The target is a SPOR domain-containing protein from the Bacteroidota/Chlorobiota group.

Target sequence: MKLSTLIPLSLILLFTLTQCDQPANDPEPTAEQQAAAEQARQDSLQEVARAEEAARQEALRQQVEAERTTLSYDEEGMYVVQLSAWRSADKAQTMQSYWVDAGFENASVIEVGDESTGEIWFRVRLGRFANEQDADKAVTLLMDDHSTEGWVYHLEDAATIDW

Starting minibinder: QEEEEDRELTIREAYLILLELFKERIKKKNPDISDEELEDFEEMFYWKFPKMAYKYSKNNKGKNSFNEKDFEEFFEEFIKELRKHQ

All structures and changes in binding described here were computed, not measured.

Step 1 made Arg12Lys + Pro50Gly. In the binder's first helix, Arg12 had formed a salt bridge with the target's Asp114 and, like Pro50 in the second helix, leaned on its Trp163. Predicted binding was much stronger, and the pair was carried forward. Lys12 kept both partners, while Gly50 only grazed the target's Trp151 and Ile161. Removing a mid-helix proline may have relieved strain, although neither mutation was tested alone.

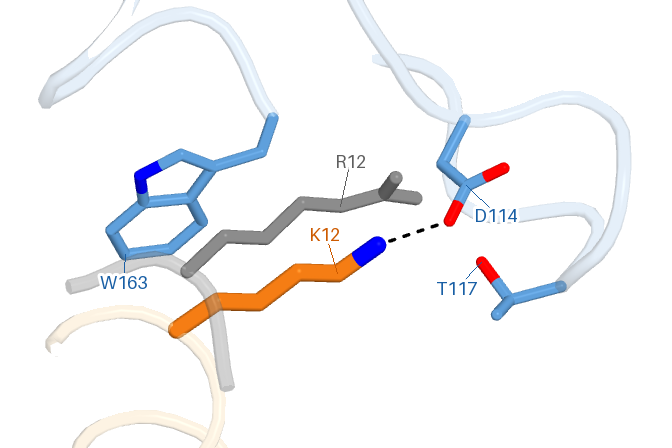
Arg12Lys near the target's Asp114, Thr117 and Trp163, with the old side chain gray, the new one orange and target residues blue. Dashes in these pictures mark polar contacts in a single prediction; the text follows the consensus of the predictions, so the two can differ.

Step 2 tried Glu43Gly + Trp47Phe in the second helix. Glu43 had touched the target's Trp86, Arg87, Lys91 and Trp121, and Trp47 its Leu83, Ser84, Glu149 and Trp151. The calculation favored the pair, which joined the running best. Gly43 made little contact, but Phe47 covered target residues Gln82 to Ser84 and Trp151, and the binder's Glu36 now paired with Lys91. Smaller side chains perhaps let the helix settle against the target's strands.

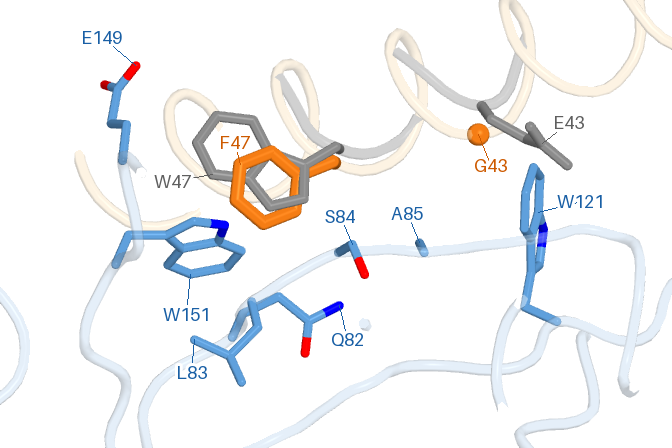
Trp47Phe + Glu43Gly, with target residues including Gln82, Trp121 and Trp151.

Step 3 introduced Phe47Asn + Asn64Thr, replacing that ring and a loop residue that rested on the target's Ile161. Predicted binding was about the same, so the running best stood. Asn47 hydrogen-bonded to the target's Gln82 and Trp151, possibly making up for lost packing, while Thr64 only brushed the surface.

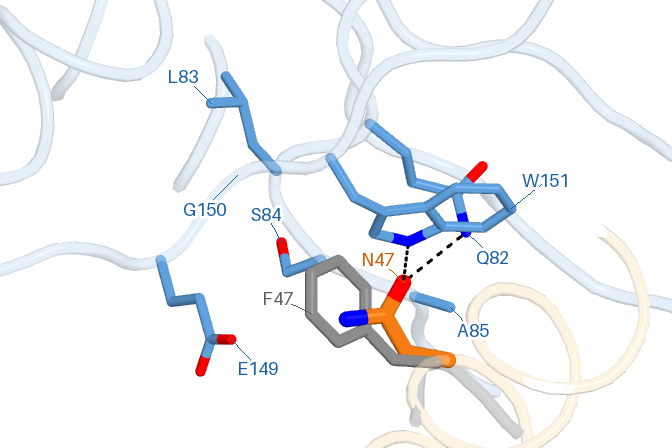
Phe47Asn, with target residues including Gln82, Ser84 and Trp151.

Step 4 combined Tyr15Lys + Glu73Lys. Tyr15, in the first helix, had lain against the target's Trp163; Glu73, in the third, had no lasting contact. The pair was predicted to destabilize the complex severely and was dropped. No reliable binding pose emerged. Losing the aromatic ring at the interface seemed the likelier cause.

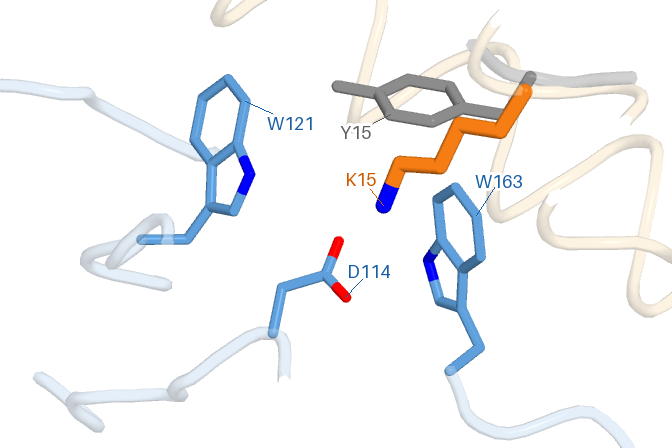
Tyr15Lys laid onto the earlier pose, near the target's Asp114, Trp121 and Trp163.

Step 5 made Leu16Pro + Lys51Met. Leu16 had stayed clear of the target, while Lys51 had paired with its Glu149 and packed against its Trp151. The mutations were predicted to be harmless but were not kept. Pro16 made no contact, and Met51 retained Trp151, suggesting that the salt bridge was dispensable.

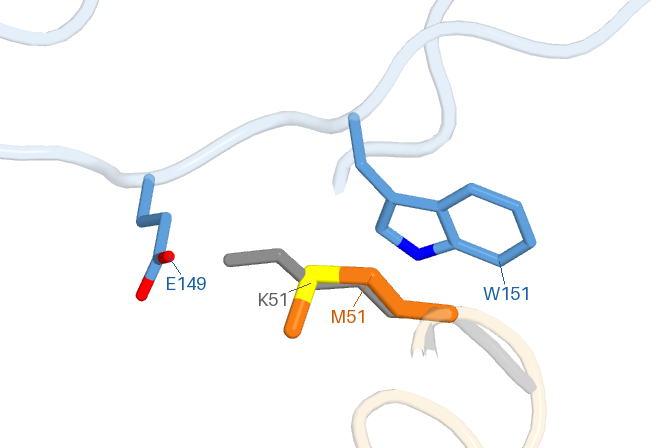
Lys51Met beside the target's Glu149 and Trp151.

Step 6 paired Tyr15Lys + Lys58Arg, altering the ring on the target's Trp163 and a second-helix salt bridge to its Asp157. The calculation strongly disfavored this variant, and it was discarded. Again the binder could not be placed with confidence. Since arginine preserves the charge, suspicion fell on Tyr15Lys, which steps 4 and 6 shared.

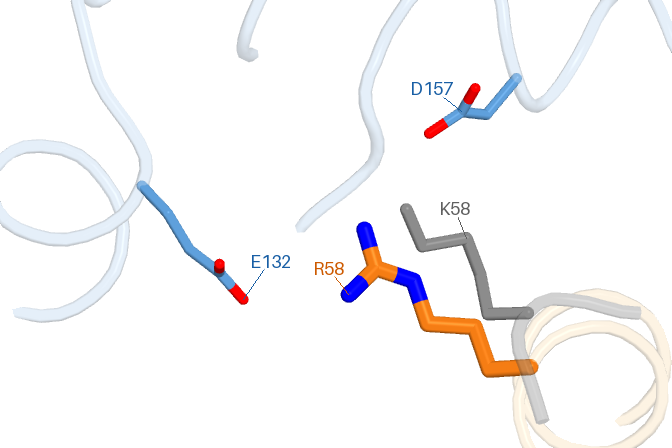
Lys58Arg laid onto the earlier pose, near the target's Glu132 and Asp157.

Step 7 tested Ile11Ser + Glu42Arg. Ile11, in the first helix, had packed against the target's Ile161, and Glu42, in the second, had formed a salt bridge with its Arg87. Predicted binding was weaker, and neither was retained. Ser11 gave up the hydrophobic contact. Arg42 reached the target's Glu119 and Trp121 but put a positive charge beside Arg87. Repulsion, lost packing or both could have been responsible.

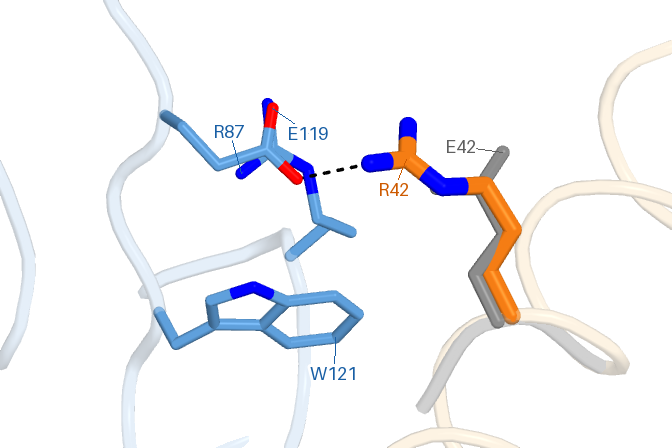
Glu42Arg among the target's Arg87, Glu119 and Trp121.

Step 8 made Glu36Lys + Phe49Ala in the second helix, where Glu36 had paired with the target's Lys91 and Phe49 had rested on its Trp163. This was predicted to diminish binding sharply and was rejected. Both new residues scarcely reached those partners. A salt bridge and an aromatic contact disappeared together, so their shares of the loss remained unknown.

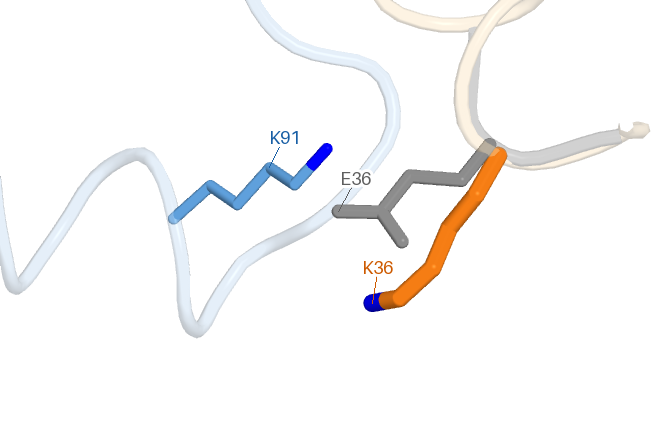
Glu36Lys near the target's Lys91.

Step 9 introduced Glu20Lys + Tyr56Phe + Glu73Lys + Ile79Met, spread across all three helices at positions without steady target contact. The calculation was indifferent, and the running best stayed. The replacements also remained off the interface. Tolerance of Glu73Lys here strengthened the case against Tyr15Lys in step 4.

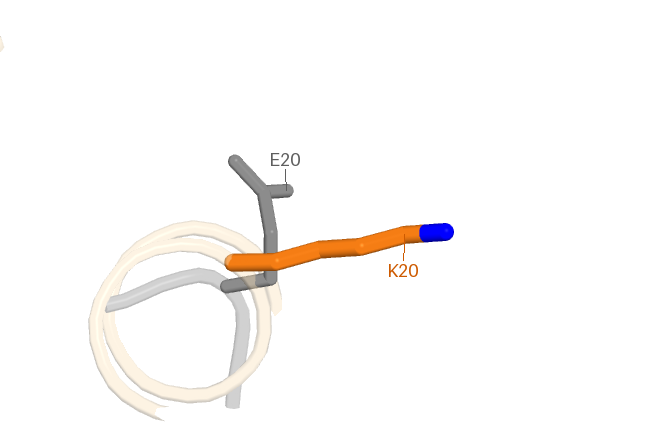
Glu20Lys, with no target residue close enough to be drawn.

Step 10 tried Phe47Val + Lys51Asn. Both old residues had touched the target's Trp151, with Phe47 also covering its Gln82 to Ser84 and Lys51 pairing with its Glu149. Predicted binding hardly moved, and the pair was set aside. Val47 preserved most of the packing, while Asn51 kept Trp151 and made a backbone hydrogen bond to the target's Tyr153. Neither the ring nor the charge appeared essential.

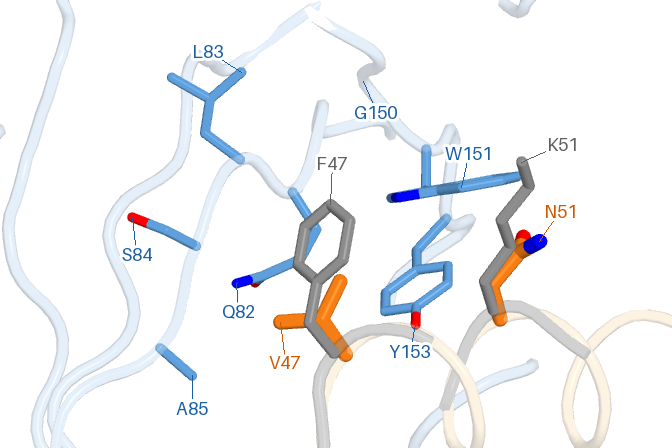
Phe47Val + Lys51Asn, with target residues including Ser84, Trp151 and Tyr153.

Step 11 combined Glu39Lys + Glu42Tyr + Phe47His + Lys63Ile. Both glutamates had engaged the target's Arg87, Phe47 had covered the patch around its Trp151, and the loop residue Lys63 had grazed its Ile161. The set was predicted to be very harmful and went no further. It yielded no trustworthy pose. Stripping two acids from around Arg87 while adding a lysine was a plausible but unproven cause.

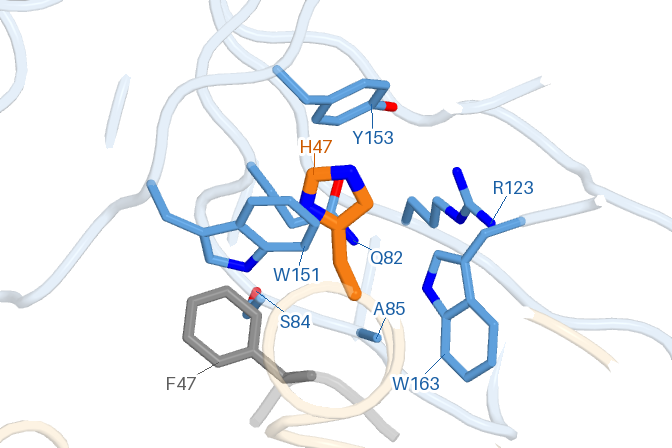
Phe47His laid onto the earlier pose, with target residues including Gln82, Ser84 and Trp151.

Step 12 made Lys58Arg + Ser65Thr. Lys58 had paired with the target's Asp157, and Ser65, in a loop, had no regular partner. The effect on predicted binding was negligible, leaving the running best unchanged. Arg58 kept the salt bridge and Thr65 stayed away from the target, again pointing to Tyr15Lys as the problem in step 6.

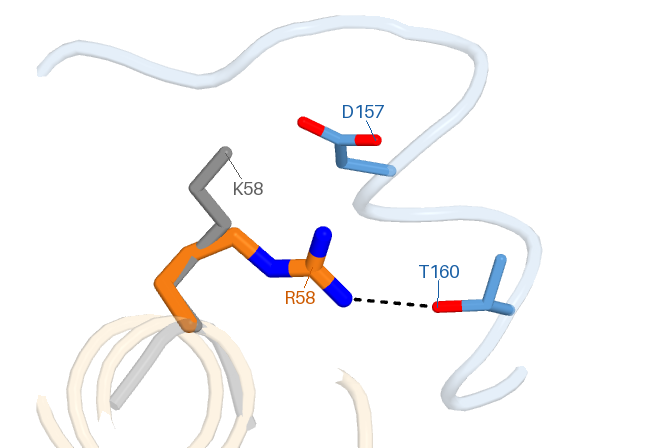
Lys58Arg near the target's Asp157 and Thr160.

Step 13 tested Glu39Gln + Phe45Val + Lys48Thr + Lys58Arg, all in the second helix. Glu39 had leaned on the target's Arg87, Phe45 had no steady contact, Lys48 had skimmed its Glu149, and Lys58 had paired with its Asp157. Together they were predicted to stabilize the complex, and this became the running best. Gln39 and Arg58 kept their partners, while Val45 and Thr48 sat off the interface. The binder's Tyr15 and Phe49 left the target's Trp163, with Tyr15 now hydrogen-bonding to its Trp121, and the binder's Asp40 gained packing on Trp86. These indirect shifts did not clearly explain the gain.

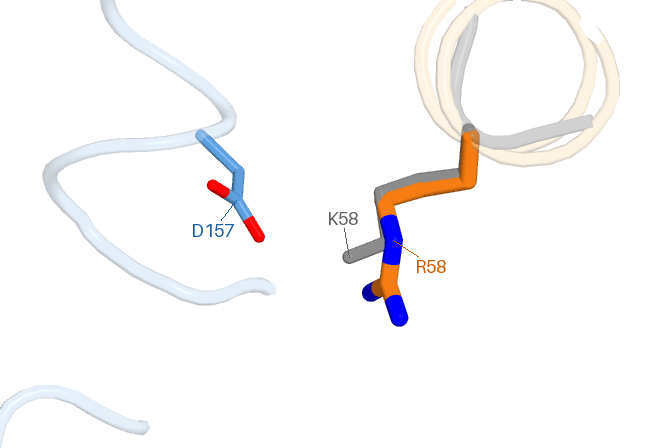
Lys58Arg beside the target's Asp157.

Step 14 made Asp6Gly + Gln39Glu. Asp6 lay in a loop without target contact, and Gln39 had rested on the target's Arg87. The pair was predicted to be neutral and was not adopted. Gly6 found no partner and Glu39 still touched Arg87, so glutamine at 39 probably did not account for the gain in step 13.

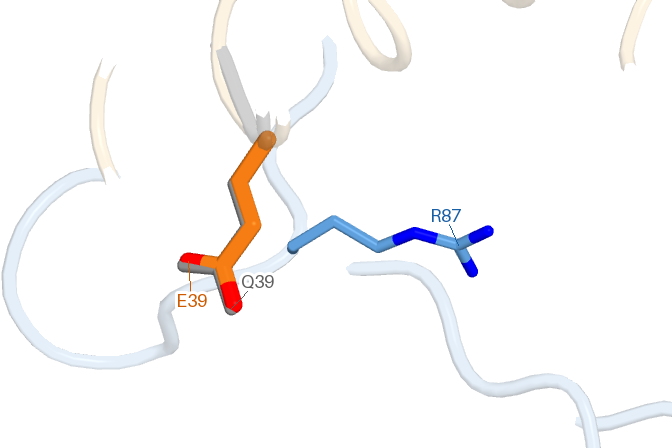
Gln39Glu beside the target's Arg87.

Step 15 introduced Glu42Ile + Phe47Tyr + Gly50Leu + Asn64Leu. Glu42 had paired with the target's Arg87, and Phe47 had covered its Gln82 to Ser84 and Trp151. Gly50 had only brushed the target's Trp151 and Trp163, and Asn64 its Thr160 and Ile161. Predicted binding was far weaker, and the set was rejected. Ile42 touched Arg87 without a salt bridge, Tyr47 added hydrogen bonds to the target's backbone, Leu50 pressed on its Arg123, Trp151 and Ile161, and Leu64 met its Thr160. Lost charge pairing or crowding at position 50 may have outweighed the new contacts.

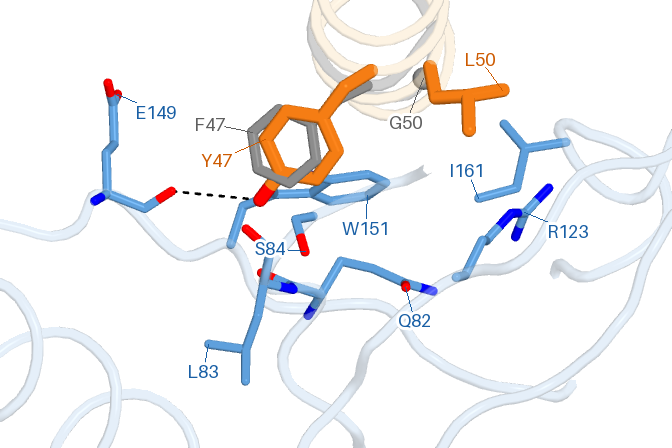
Phe47Tyr + Gly50Leu, with target residues including Arg123, Trp151 and Ile161.

The best design came from step 13 and carried Arg12Lys + Glu39Gln + Glu43Gly + Phe45Val + Trp47Phe + Lys48Thr + Pro50Gly + Lys58Arg. Its interface was modelled with confidence, and its predicted binding was much stronger than that of the starting design.

Final sequence: QEEEEDRELTIKEAYLILLELFKERIKKKNPDISDEELQDFEGMVYFTFGKMAYKYSRNNKGKNSFNEKDFEEFFEEFIKELRKHQ

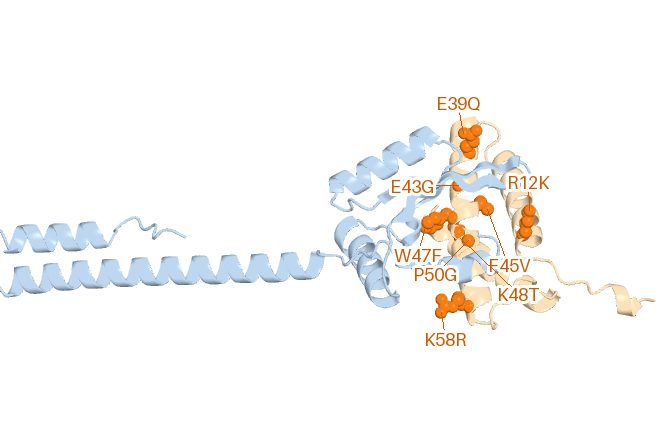
The final complex, with the target pale blue, the binder pale orange and side chains that differ from the start as orange spheres.

Overall, the predictions favored a second helix that laid aromatic side chains across the target's strands. The binder's Tyr46 met Ala85, Trp121, Arg123 and Trp163, and its Tyr54 met Trp151 and Tyr153, though neither tyrosine was varied. Position 47, facing the target's Gln82 to Ser84 and Trp151, accepted Phe, Val or Asn, and position 51 accepted Lys, Met or Asn. Glycine at 43 and 50 accompanied predicted gains. In the first helix, the calculation favored keeping Tyr15 and, less certainly, hydrophobic Ile11 against the target's Ile161.

Around this core, the preferred designs matched charges: binder acids at 36 and 40 for the target's Lys91 and at 42 for its Arg87, with basic residues at 12 for its Asp114 and at 58 for its Asp157. The clearest mutation to avoid was Tyr15Lys. Positive charge facing Arg87 or Lys91, loss of Glu42, alanine at 49 and leucine at 50 also accompanied weaker predicted binding, but always alongside other mutations.